Nanobody replacements against a PqqD family protein

A lone phenylalanine stands out in the binding site of this PqqD family protein from Bdellovibrionota, set on a helix near a stretch of β-strand. The binder was a 122-residue nanobody, numbered sequentially rather than by an antibody scheme. All structures and outcomes here were computed, and none was measured.

Target: MNPKIKSNISWQRIEDEVLIMDTAYQKKAHSLNSTASFIWEHCNGTNSIEDIAKLLSDNYETNLAESTEDVKEVINQLKSFDLLESF

Starting nanobody: QVQLVESGGGSAQPGGSLRLSCAVSGSLDNLDSVGWFRQAPGKQRELVARIYARNGDTNYADSVKGRFTISRDNGWNTVYLQSNSLKPEDSAVYYCNVIQAFAGGLTRVSYWGQGTQVTVSS

The two are predicted to dock like this:
């Protein structure tokens, strides 16, 4: 499973957080903290959940088990908001 | 999804009162807070008041303390802003804002209403 941001999602990074404008409902926005922002920016269709967790643990000096749980939680939430391509 | 409808705006004289309502519908799971913001022409949108779901704490802008009160019904289906002792500088479009927090706080979703105009005569 290689998560990929939907191509029609409008988003930008402001400092250490990502802001996402939901194209299906203009009065809705998502904000991601620094951890979730890192995960989001690596959802490019070529990284597995395991790949993203490894990258996260290396960059934030956290253990792989914690990073894997964070990645799974964020990916599941982004999927539930219909922000990721089907996979 | 969450849907918001503001109402209760209108014209007031200085010293008057208005009660704004925000009707909130949809899923309220993971509700973090509900707030009122306002934006006057040419100004940035600013927080007026916020009420937190966890403990009922409130937060007010200094400019409205003692004059405005945020409250809600038991089910969070309506959030109110009681706006007393109104001044011309309170004139703005008032927006309701709902925040939900997910994934242990790693992600947040913010919803906005369309706004309701408050005009206090000078």

At the outset, the nanobody's CDR3 loop paired backbone to backbone with target Ala29, Ser31 and Asn33, and laid side chains against the helix running through Asp70 and Phe81. Each trial was compared with the parent sequence, the best design up to then. Replacements were all in the binder, and in CDR3 unless noted.

Trial 1. With F102W, G105A and L106Q, predicted affinity fell sharply. In the parent, Phe102 had rested on target Gln77 and Phe81, Gly105 had grazed Asn33, and Leu106 had lain against Asn33, Thr35, Asp70 and Val74. A polar glutamine may have suited Val74 poorly, but no reliable pose emerged to test this.

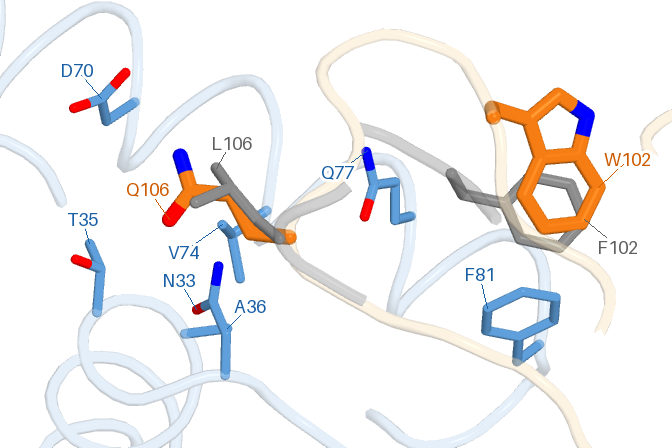
L106Q and F102W near target Val74, Gln77 and Phe81, with old side chains gray, new ones orange and target residues blue. Dashes in these pictures mark polar contacts in a single prediction; a bond that most other predictions lack is treated as absent in the text.

Trial 2. F102Y, G105L and V109A brought a large decrease in predicted affinity, and the binder could not be placed with confidence. Val109 had packed against target Lys28, His30 and Phe81, which alanine would reach less easily, though either other replacement could have been responsible.

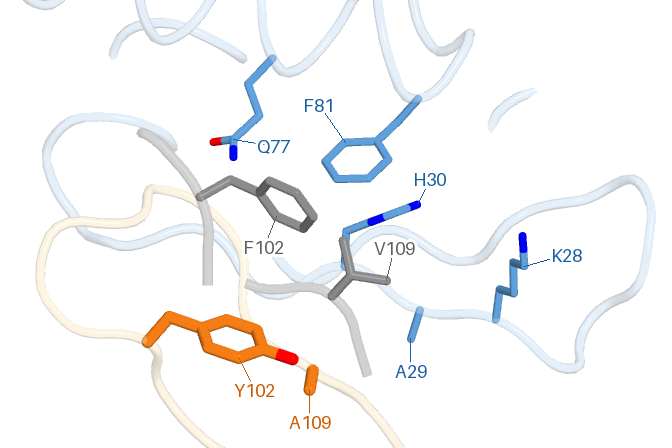
V109A and F102Y beside target Lys28, His30 and Phe81.

Trial 3. After F102L, A103S and R108G, predicted affinity fell steeply, again without a dependable pose. Ala103 had touched target Glu73, and Arg108 had paired with the Ser31 backbone. Glycine may have loosened that pairing, while leucine removed the aromatic ring next to Phe81.

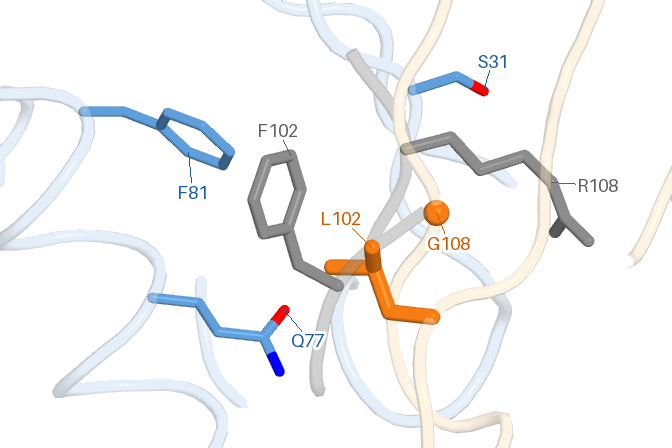
R108G and F102L with target Ser31, Gln77 and Phe81.

Trial 4. Q100L, L106M and R108Y increased predicted affinity and were carried forward. Met106 kept leucine's packing partners and its backbone bond to target Asn33, Tyr108 kept the bond to Ser31, and position 100 made no lasting contact before or after. The contacts left the gain unexplained.

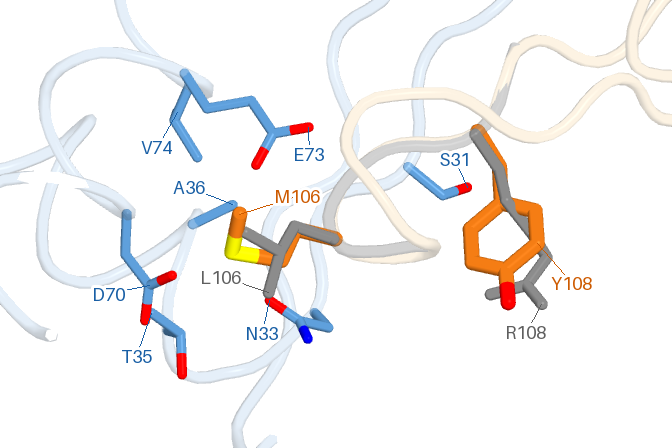
L106M and R108Y beside target Ser31, Asn33 and Val74.

Trial 5. A103L with S110F left predicted affinity essentially unchanged, so the parent sequence stayed. Leu103 reached beyond target Glu73 to Val74 and Gln77, and Phe110 added packing on Ala29 and Ser31 to the existing backbone bond. Meanwhile, binder Met106 lost Asp70. Wider contact brought no net benefit.

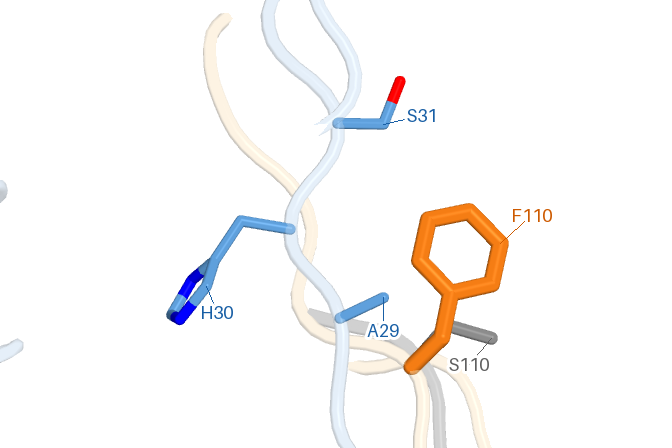
S110F against target Ala29, His30 and Ser31.

Trial 6. For F102K, M106Y, Y108L and S110L, predicted affinity decreased greatly, and no trustworthy pose was found. Lysine put a charge where a ring had met target Phe81, and tyrosine may have been too bulky near Val74, but the causes could not be separated.

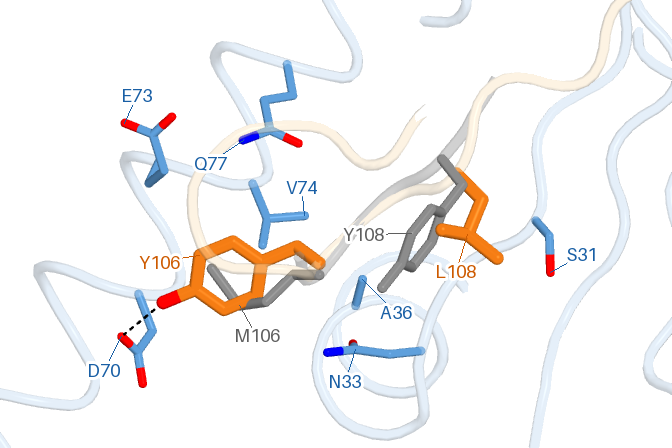
M106Y and Y108L near target Ser31, Asn33 and Val74.

Trial 7. With A103L, T107I, Y108N and S110F, predicted affinity rose, giving a new parent sequence. Thr107 had touched only target Leu32, whereas Ile107 also reached Gln77, Leu78 and Phe81. Asn108 kept the Ser31 backbone bond, and Met106 traded Asp70 for Ala36. Since A103L and S110F together had been neutral, the gain pointed to T107I, Y108N or both. Isoleucine's fit to this largely hydrophobic patch was a plausible reason.

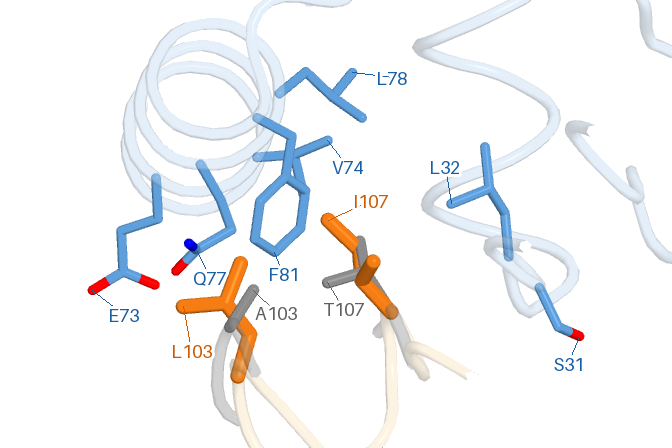
T107I and A103L among target Leu32, Val74, Gln77, Leu78 and Phe81.

Trial 8. Predicted affinity fell far below the parent's with F102V, L103Y and Y111Q. The shorter Val102 lost target Phe81, Tyr103 retained only Glu73, and Gln111 still touched Lys28. The pose shifted, taking Met106 off Ala36 and Val74, and Ile107 off Leu78. Thinner hydrophobic packing probably contributed.

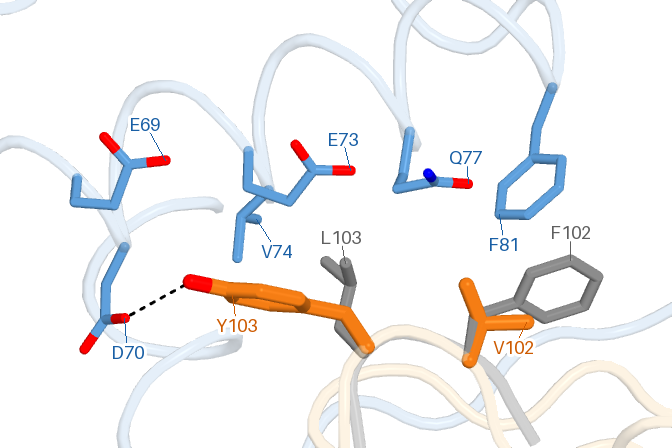
L103Y and F102V along target Glu73, Gln77 and Phe81.

Trial 9. L103F, G105R, F110V and Y111F produced a large fall in predicted affinity. Phe103 left the target helix, Phe111 left Lys28, and the unchanged Phe102 lost Gln77 and Phe81. New contacts, including Arg105 on Gln77 and Val110 on His30, apparently did not compensate.

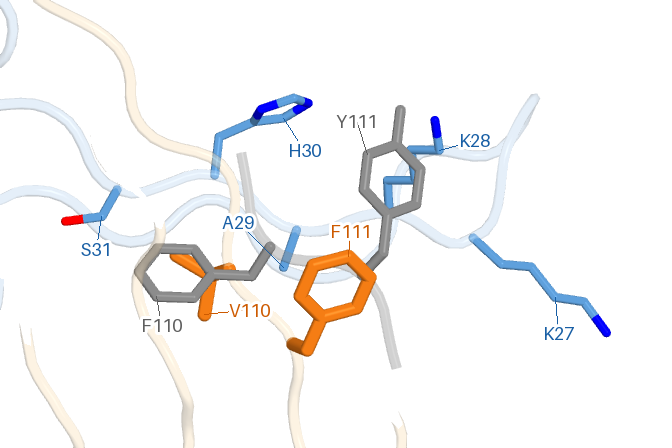
F110V and Y111F beside target Lys28, Ala29, His30 and Ser31.

Trial 10. Under F110A and Y111R, predicted affinity decreased sharply. Ala110 kept its backbone bond to target Ala29 but gave up packing on Ala29 and Ser31, and Ile107 lost Phe81. Arg111 remained against Lys28, where like charges may have been unfavorable.

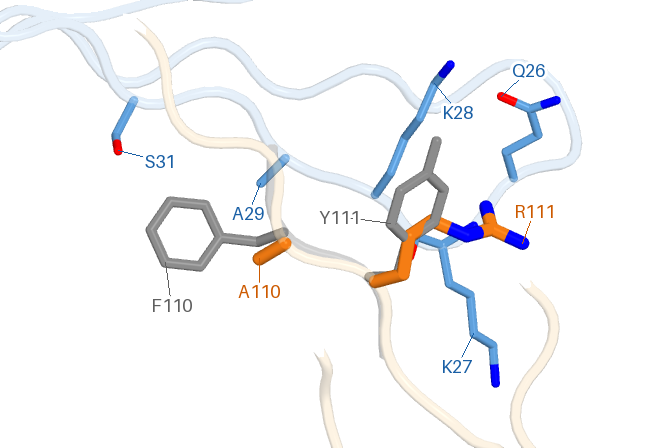
F110A and Y111R near target Lys27, Lys28 and Ala29.

Trial 11. L103Y, I107M and N108S were tried together, and predicted affinity fell heavily. Tyr103 gained a hydrogen bond to target Glu73 but lost Val74, as did Met106. Met107 touched Val74 instead of Phe81, and Ser108 kept the Ser31 backbone bond. Flexible methionine may have filled the patch less well than branched isoleucine.

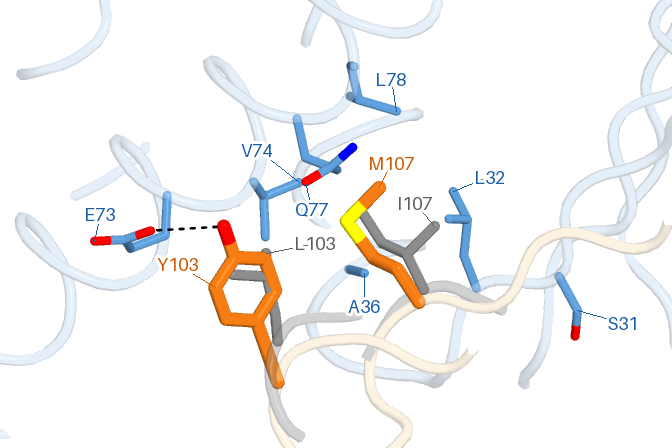
I107M and L103Y with target Leu32, Glu73, Val74 and Leu78.

Trial 12. L103N and F110G increased predicted affinity, and both entered the parent sequence. Asn103 made no steady contact, and Gly110 held only the backbone bond to target Ala29. The pose shifted: Phe102 lost Gln77 and Met106 lost Thr35 and Ala36, but framework residues Phe37, Gln44 and Arg45 met target Met21, Ser10 and Thr23, respectively. Shedding bulk may have let the nanobody's body settle against the target.

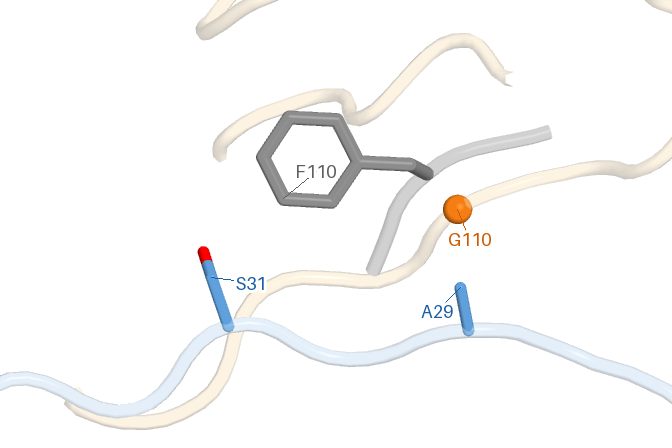
F110G beside target Ala29 and Ser31.

Trial 13. D32V in CDR1, N59G in CDR2, I107R and V109I led to a steep fall in predicted affinity, with no credible pose. Asp32 had only brushed target Ser31, Asn59 had rested on Ile14, and Val109 on Lys28, His30 and Phe81. A charged arginine among Leu32, Leu78 and Phe81 was a likely, though unisolated, liability.

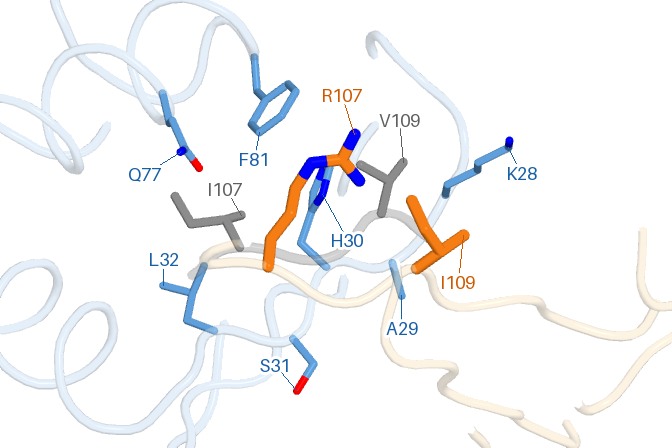
I107R and V109I near target His30, Leu32 and Phe81.

Trial 14. With G110L and Y111F, predicted affinity decreased by a wide margin. Leu110 added packing on target Ala29, His30 and Ser31, and Phe111 stayed on Lys28. The pose moved, however, and the framework lost Met21 at Phe37, Ser10 at Gln44 and Thr23 at Arg45. This suggested that the parent's pose needed room at 110, though the missing tyrosine hydroxyl could also have mattered.

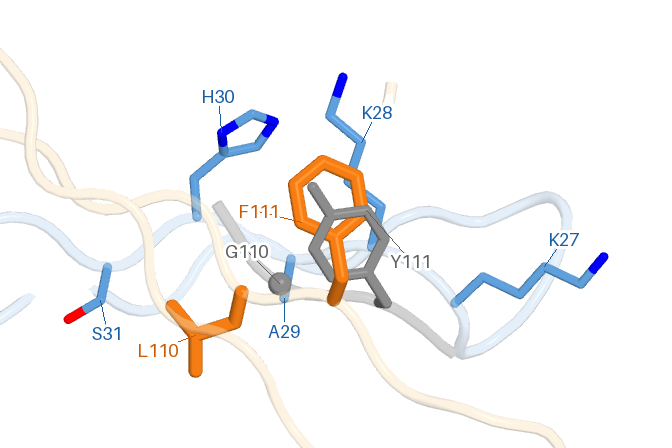
G110L and Y111F along target Lys28, Ala29, His30 and Ser31.

Trial 15. I107S, N108R, V109I and Y111H were followed by a severe fall in predicted affinity. Positions 107, 109 and 111 all lost steady contact, and Arg108 merely grazed target Ser31, whereas Asn108 had hydrogen-bonded to both His30 and Ser31. As the pose shifted, framework contacts with Ser10, Leu19 and Thr23 disappeared too.

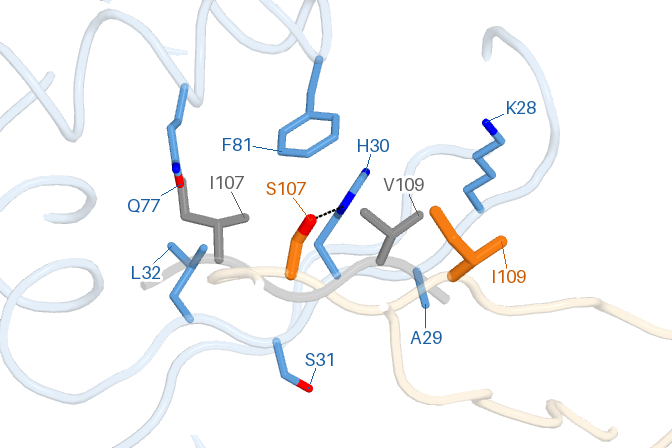
I107S and V109I near target Lys28, His30, Leu32 and Phe81.

Trial 16. Predicted affinity decreased with N103A and N108K, though less drastically. Position 103 stayed clear of the target. Lys108 kept the backbone bonds to His30 and Ser31 but replaced asparagine's additional Ser31 hydrogen bond with packing. In CDR2, Arg50 gained a bond to Ser31 but left Leu19, and Asn59 left Ile14. Asparagine's short amide seemed the better partner for serine.

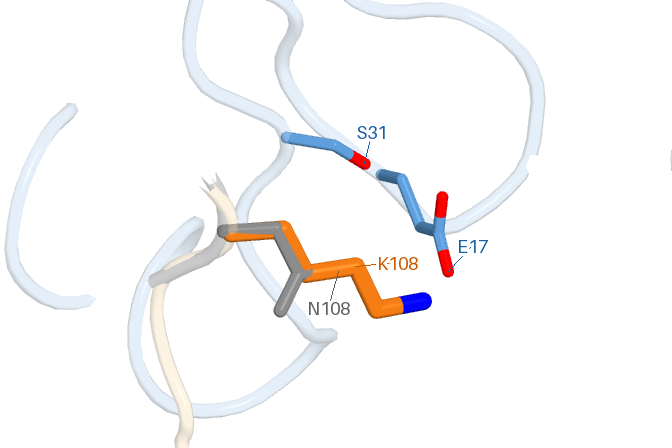
N108K with target Glu17 and Ser31.

The best design came from trial 12 and differed from the start by Q100L, A103N, L106M, T107I, R108N and S110G. Its predicted affinity was far higher, and its interface was modelled with confidence.

Final nanobody: QVQLVESGGGSAQPGGSLRLSCAVSGSLDNLDSVGWFRQAPGKQRELVARIYARNGDTNYADSVKGRFTISRDNGWNTVYLQSNSLKPEDSAVYYCNVILAFNGGMINVGYWGQGTQVTVSS

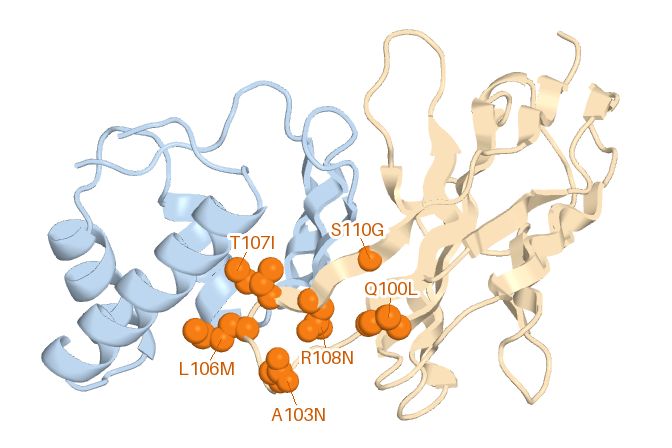
The whole final complex, with the target pale blue, the binder pale orange and side chains that differ from the start as orange spheres.

The predictions favored a CDR3 backbone paired with target Ala29, Ser31 and Asn33, supported by hydrophobic side chains: Met106 on Val74, Ile107 on Leu32, Leu78 and Phe81, and Val109 on His30 and Phe81. They also favored a short hydrogen-bonding residue at 108 and, in the final pose, glycine at 110. Beyond CDR3, framework Phe37, Leu47 and Trp112 packed on the strand surface around target Ile14, Leu19 and Met21, while CDR2 Arg50 and Tyr52 met Glu17 with a salt bridge and a hydrogen bond.

Every trial that replaced binder Phe102, Gly105, Val109 or Tyr111 fared far worse, always alongside other replacements, so keeping them was the cautious reading. The predictions argued against a charged or small polar residue at 107, and against adding bulk for local contact at the expense of the framework's fit.